Student: The target is a bacterial acetyltransferase of the GNAT family: MNITDRDITPAELERIYDDFRQIEMADGVPQRKTERFQFVLEDSGAVIGYVSGITEHKWFYLTDLWIAEPHRRHGLGTKLLTMLEQKAADIGMEHIYLWTAGFTNPLFYEKNGYTRFALLENKCEVEGYHQIGYRKDLT

The starting minibinder is: MSEKAQIVARLIKKAFSSPHFNIFSVKVMVKGIRELESKNEKKELIEMLYKEAEEKAGSAYVRFEIYKILEELEKEVNQ

Predicted complex (target, then binder):
Amino acid sequence: MNITDRDITPAELERIYDDFRQIEMADGVPQRKTERFQFVLEDSGAVIGYVSGITEHKWFYLTDLWIAEPHRRHGLGTKLLTMLEQKAADIGMEHIYLWTAGFTNPLFYEKNGYTRFALLENKCEVEGYHQIGYRKDLT
Amino acid sequence: MSEKAQIVARLIKKAFSSPHFNIFSVKVMVKGIRELESKNEKKELIEMLYKEAEEKAGSAYVRFEIYKILEELEKEVNQ
């Protein structure tokens, strides 16, 4: 038995993924179907807003929410978020979650009905610059 | 498709459908692609990676990092 500092090979990594999937199958976990849903906001031929998420079983992972600086603080972030939440509910998602960067105003998600489930304090090596997990039930 | 290319193709499909996926998984796939003899197989697998990343990778930042890796690999294959 040897412990070696080396890179894993493609065949070895495939076998690990297979073993994880076999364990999940034995526990009754359905095959995960990852699918992206997104909306792009355009103005005068330029993209000024974007929202995106992917499915993870009955959880929807919000991966991106962005508004271009000249257009911020006009409710567009809430509009895009609400549209994606409705889409997630329409396709049968039961929950939505995300991780913020430290620059994200935490009041934004709280005002939209999200609750904090995790905090990684000072994750970016700046005091008060946290990574925060937020979630919301859609059902 | 060669045996080595088939392994990489299966790894791509399985990894992007797994909760254990991360950027390191892509680096393992790229290493496998570099070891292939066929230029056409390399190109086919690179295209598969672009498609999976666009559809299934997480944030735009993660997709951008994957695209940078694939652009470098394309340059190697086309030399």

Every structure and outcome here reflects a computed view of the interface rather than a laboratory measurement. How does the binder mutant Ser17Asp/Ser59Pro fare?

Tutor: It comes out ahead of the start in the prediction and becomes the incumbent. Ser17, in the binder's first helix, only brushes target Gln31, Arg32 and Thr34. Aspartate, a good acceptor, hydrogen bonds to both the backbone and side chain of Thr34. In a binder loop, Pro59 trades serine's packing against target Thr63 for glancing contact with Tyr61, Thr63 and Asp64. The new bonds may explain the gain, but proline could also help by stiffening the loop.

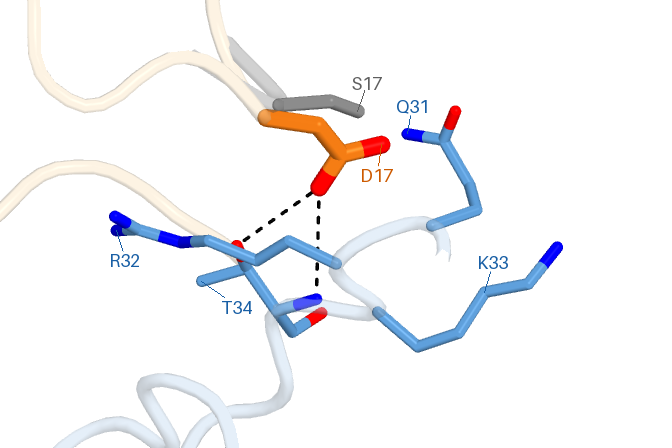
Ser17Asp is shown with the old side chain in gray, the new one in orange, and target Gln31 through Thr34 in blue. Only one of the repeated predictions is pictured each time, with dashes for its possible hydrogen bonds; only those that persist from model to model count as bonds in the text.

Student: What about Asp17Ser/His20Arg on that incumbent?

Tutor: The calculation disfavors it. In the binder's first loop, Arg20 keeps histidine's contact with target Phe20 and adds a salt bridge to target Glu24, while binder Phe24 gains contact with target Ile8. However, the bonds to target Thr34 disappear, as does a backbone bond between binder Glu55 and target Arg36. The losses seem to outweigh the gains, and Asp17 and His20 stay.

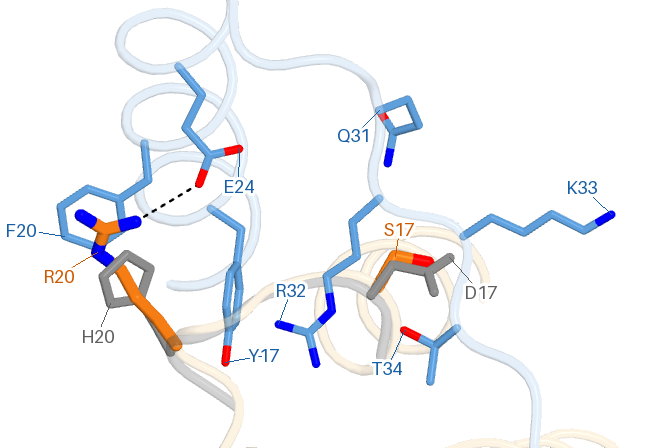
Asp17Ser/His20Arg is shown with target residues including Phe20, Glu24 and Thr34.

Student: And Ala57Arg/Ala60Val/Arg63Leu?

Tutor: That is predicted to bind far worse, with no reliable placement on the target. In the incumbent, the backbone of loop residue Ala57 bonds to target Arg36, and that of Ala60, in helix 4, to target Asp64. Binder Arg63 lies against Arg36 despite their like charges, hydrogen bonds to target Tyr50 and pairs with Asp64. Leucine cannot make those polar links, though the added bulk at 57 and 60 may also matter.

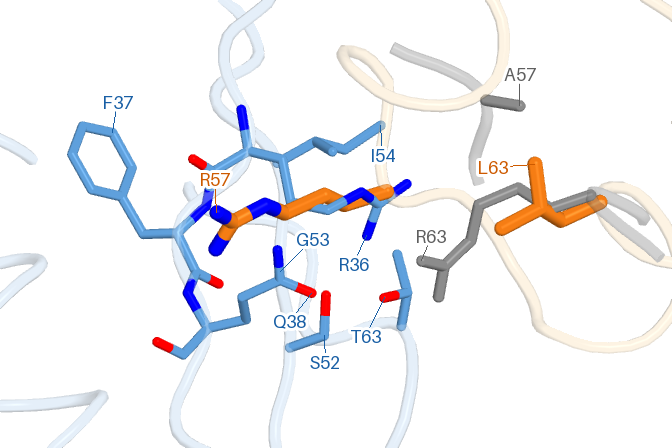
Arg63Leu and Ala57Arg are laid onto the earlier design's pose, near target Arg36, Ser52 and Thr63.

Student: How does Ala15Trp/His20Ala/Arg63Val do?

Tutor: It falls far behind in the prediction and has no dependable pose. Binder Ala15, in helix 1, sits against target Tyr17, where tryptophan may not fit. Ala20 removes the ring that meets target Phe20, and Val63 cannot form the salt bridge to target Asp64. Any of these could contribute.

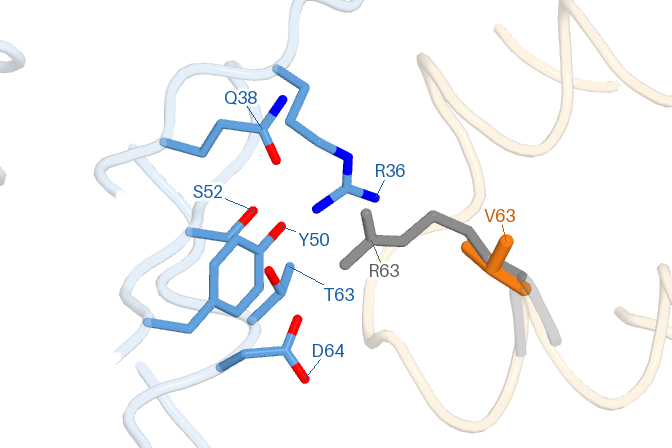
Arg63Val is shown near target Arg36, Tyr50 and Asp64.

Student: What happens with Lys14Asn/Phe16Met/Gly32Ser/Glu55Phe?

Tutor: It is computed to be strongly unfavorable, and its new contacts are too uncertain to read. In helix 1, the incumbent's Lys14 forms salt bridges with target Glu14 and Asp18, which neutral asparagine cannot replace. Glu55, in helix 3, makes the backbone bond to target Arg36, while binder Phe16 and Gly32 only graze target Thr34 and Pro10, respectively. The lost positive charge is one plausible cause among several.

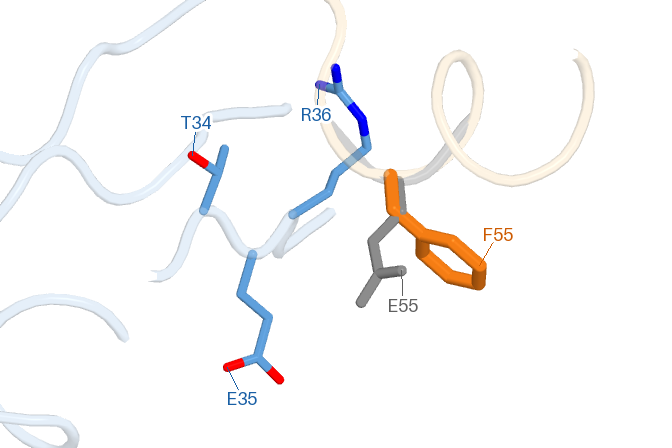
Glu55Phe is laid onto the earlier design's pose beside target Thr34, Glu35 and Arg36.

Student: What of His20Tyr/Ala57Asp/Ala60His?

Tutor: The calculation heavily disfavors it and finds no convincing binding mode. Tyrosine could in principle keep an aromatic contact with target Phe20. The two binder alanines bond to target Arg36 and Asp64 through their backbones, so larger side chains might obstruct that close approach, but the effects cannot be separated.

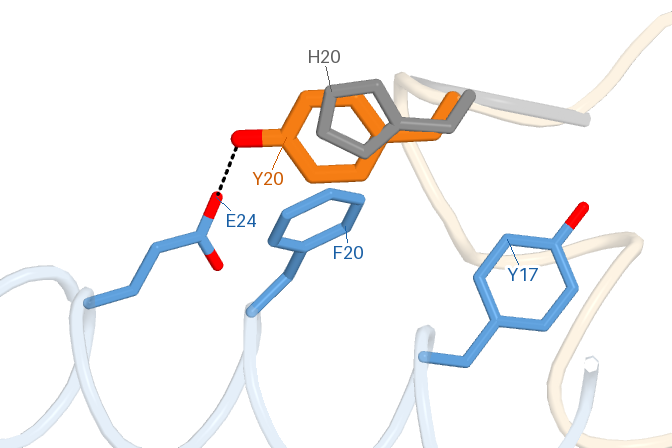
His20Tyr is shown with target Tyr17, Phe20 and Glu24.

Student: And Ala15Gly/Glu55Gly/Lys56Asp/Arg63Tyr?

Tutor: Predicted binding is much worse, with no trustworthy pose. Gly15 lacks the methyl group that meets target Tyr17, and glycines can loosen both helix 1 and the end of helix 3, which bonds to target Arg36. Asp56 shortens a side chain resting on target Thr34, and Tyr63 lacks the charge that pairs with target Asp64. Both fold and interface may suffer.

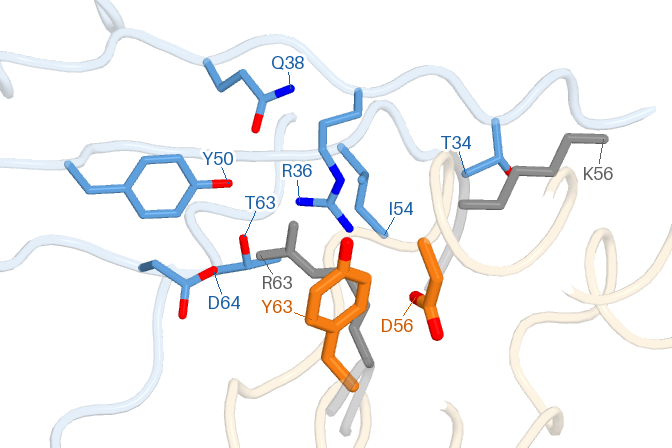
Arg63Tyr and Lys56Asp are laid onto the earlier design's pose near target Thr34, Arg36, Tyr50 and Asp64.

Student: How about Phe21Met/Gly58His/Ala60Lys?

Tutor: It comes out far behind in the prediction, which cannot place it reliably. Binder Phe21, in a loop, only skims target Tyr17, whereas the backbones of Gly58 and Ala60 bond to target Arg36 and Asp64. Lysine might seem a natural partner for that aspartate, but this turn into helix 4 may need small residues.

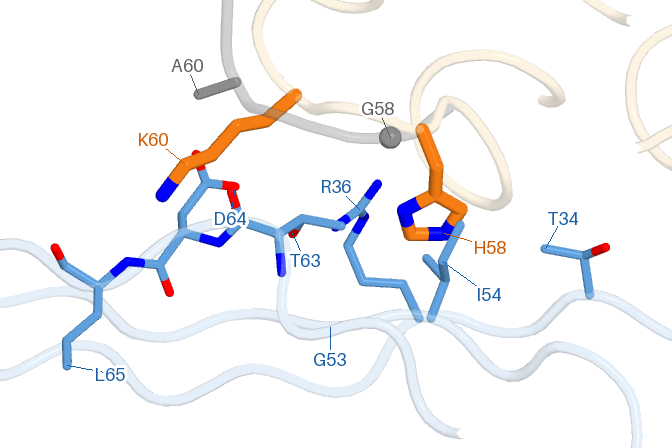
Gly58His and Ala60Lys are laid onto the earlier design's pose near target Arg36, Thr63 and Asp64.

Student: What does Ala15Arg/Glu55His do?

Tutor: It is strongly disfavored by the calculation. Arg15 still contacts target Tyr17, and His55 keeps the backbone bond to target Arg36. Elsewhere, binder Leu11 loses its packing against Tyr17, binder Ser25 loses its hydrogen bond to it, and binder Lys14 shifts its packing from target Asp18 to Tyr17. The long arginine may disturb the fit around that ring, though His55 could share the blame.

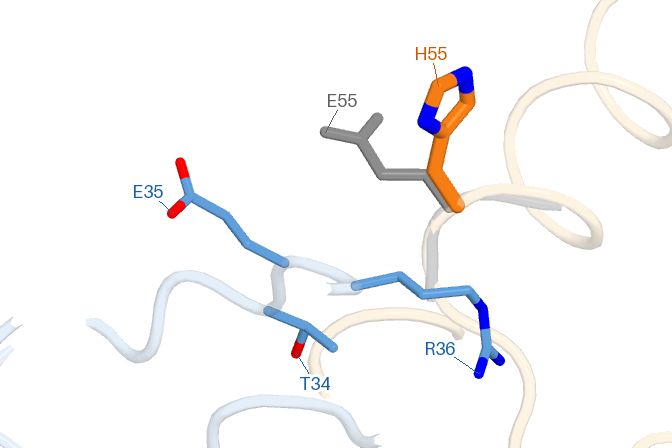
Glu55His is shown beside target Thr34, Glu35 and Arg36.

Student: And Ala57Gly/Ala60Val/Arg63Gln?

Tutor: This mutant is computed to be very unfavorable. Val60 keeps the backbone bond to target Asp64 and adds packing against it and target Tyr50. But Gly57 and Gln63 make only slight contact with target Arg36, the polar links of binder Arg63 vanish, and binder Glu55 loses its backbone bond. Extra packing apparently does not make up for that network.

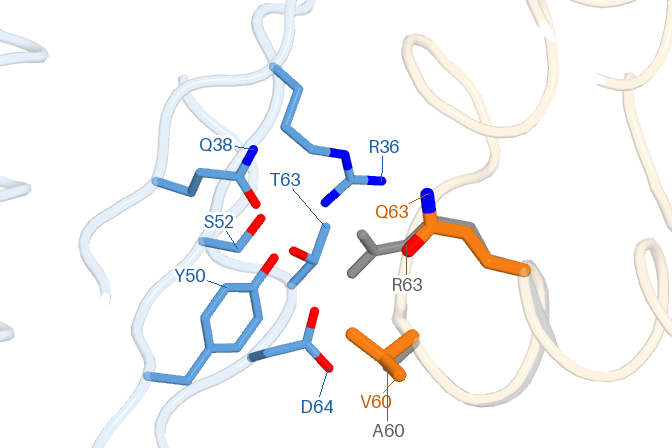
Arg63Gln and Ala60Val are shown near target Arg36, Tyr50 and Asp64.

Student: What is the result for Arg10Gly/Leu11Lys/Pro59Leu?

Tutor: It is predicted to bind far worse and settles into no clear pose. In the incumbent's first helix, Arg10 pairs with target Glu14, and Leu11 nestles among target Pro10, Leu13, Glu14 and Tyr17. Glycine removes the salt bridge, and lysine would put a charge into a largely nonpolar patch. Leu59 also removes proline's restraint on the loop near target Thr63.

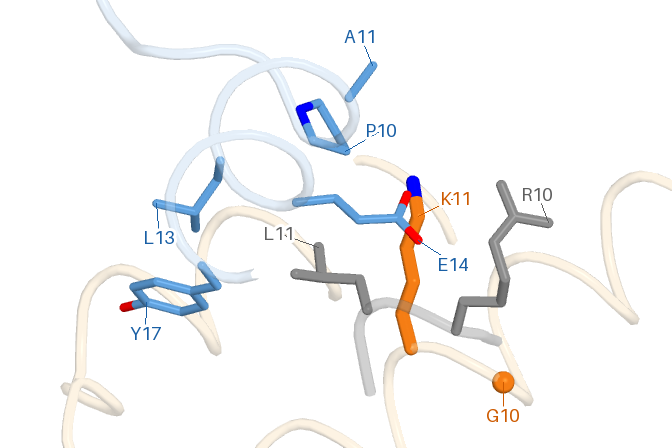
Leu11Lys and Arg10Gly are shown with target Pro10, Leu13, Glu14 and Tyr17.

Student: How does Asp17Glu/Ser25His compare?

Tutor: It comes out behind in the prediction, so Ser17Asp/Ser59Pro remains the incumbent. Glu17 retains the bonds to target Thr34. His25, in helix 2, keeps serine's hydrogen bond to target Tyr17 and adds packing against it and target Leu13. Only the packing of binder Lys14 against target Asp18 is lost, so the contacts do not readily explain the result.

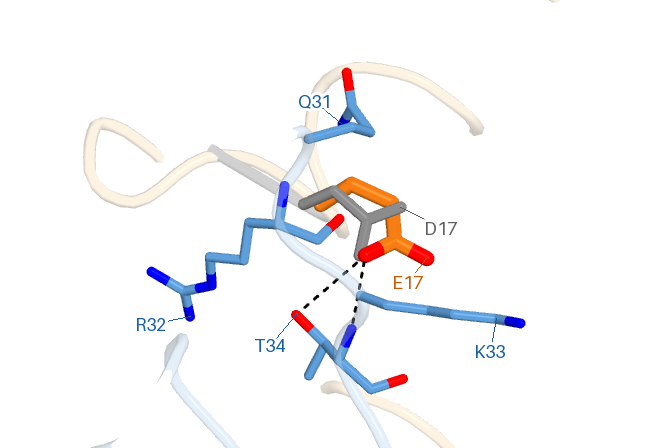
Asp17Glu is shown beside target Gln31 through Thr34.

Student: What about Val8Ile/Ser25Thr/Lys31Arg/Ala57Gly?

Tutor: The calculation favors it, and all four mutations enter the incumbent. Binder Ile8, in helix 1, reaches target Pro10, where valine has no steady contact. In helix 2, Thr25 keeps the hydrogen bond to target Tyr17 and Arg31 the salt bridge to target Asp7, each adding packing against its partner. Gly57 preserves the backbone bond to target Arg36, so glycine here need not break it. Binder Lys14 loses its packing against target Asp18. Modest enlargements that preserve chemistry seem useful, though no single mutation can take the credit.

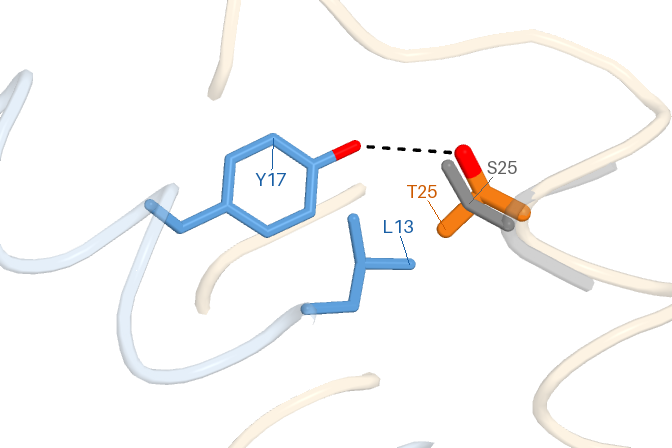
Ser25Thr is shown with target Leu13 and Tyr17.

Student: And Lys13Ala/Asn22Thr/Lys43Leu?

Tutor: It is predicted to bind better and becomes the incumbent. These binder positions, in helix 1, the first loop and helix 3, have no steady target contact before or after. Elsewhere, binder Lys14 gains packing against target Tyr17, and binder Arg31 gains a hydrogen bond to the backbone of target Ile8. An indirect effect on the fold is possible, since alanine and leucine suit helices.

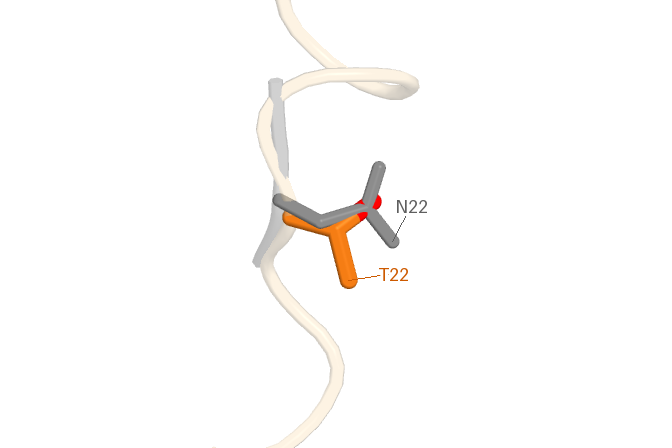
Asn22Thr is shown with no target residue close enough to draw.

Student: How does Lys4Glu/Asn40Lys fare?

Tutor: It comes out about level in the prediction, and the incumbent stays. The charges change in binder helices 1 and 3, but neither the old nor the new residues steadily touch the target, which probably explains the indifference.

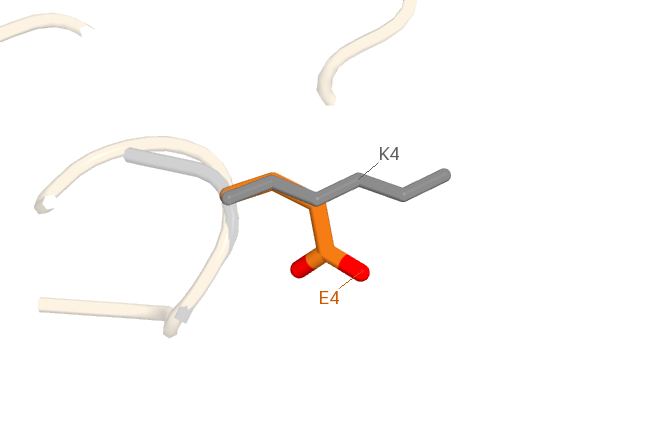
Lys4Glu is shown with no target residue near enough to appear.

Student: And Glu44Lys/Glu71Asp?

Tutor: Predicted binding is essentially unchanged, and neither mutation is kept. One reverses a charge in binder helix 3 and the other shortens an acid in helix 4, both without lasting target contact before or after.

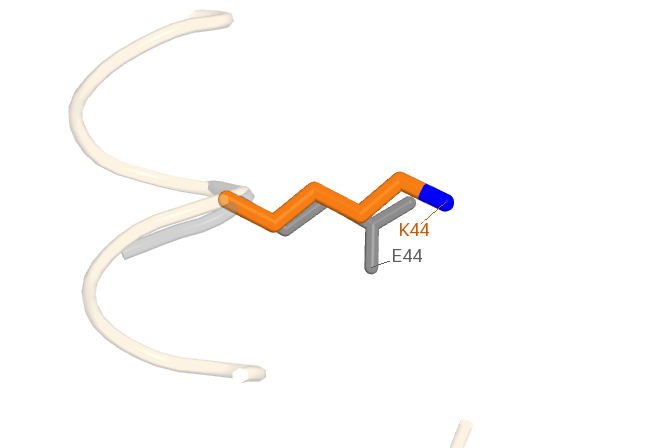
Glu44Lys is shown with no target residue within drawing range.

Student: Which design is best overall?

Tutor: The incumbent, Val8Ile/Lys13Ala/Ser17Asp/Asn22Thr/Ser25Thr/Lys31Arg/Lys43Leu/Ala57Gly/Ser59Pro, is predicted to bind far better than the start, with a confidently modelled interface. Its sequence is: MSEKAQIIARLIAKAFDSPHFTIFTVKVMVRGIRELESKNEKLELIEMLYKEAEEKGGPAYVRFEIYKILEELEKEVNQ

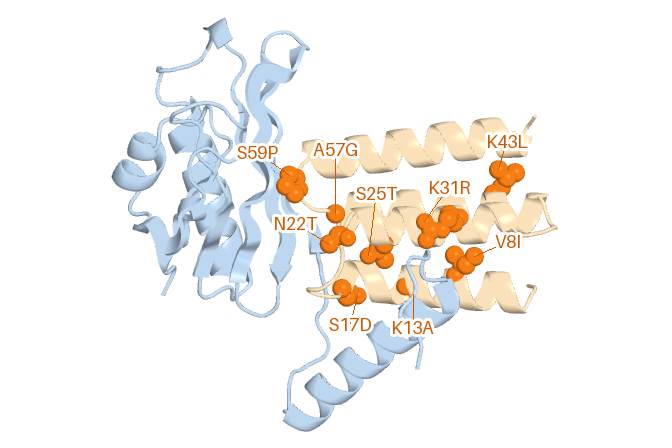
The final complex has the target in pale blue, the binder in pale orange, and side chains that differ from the start as orange spheres.

Student: What does this target want from a binder?

Tutor: The predictions favor a snug, mostly nonpolar face against target Pro10, Leu13 and Tyr17, supplied by binder Ile7, Ile8, Leu11, Val28 and a small Ala15, with Thr25 both packing and hydrogen bonding. Around it, they favor positive binder residues: Arg10 for target Glu14, Lys14 for target Glu14 and Asp18, and Arg31 for target Asp7. Binder Asp17 offers an acceptor to target Thr34, and binder His20 a ring to target Phe20.

At target Arg36 and Asp64, they favor backbone hydrogen bonds from binder positions 54, 55, 57, 58 and 60, with small residues at the last three, plus Arg63 for the salt bridge. They disfavor mutants that add bulk at binder positions 15, 57, 58 or 60, put charge at 11, or remove it from 10, 14 or 63. Those mutations all come in combinations, so each individual preference remains an inference.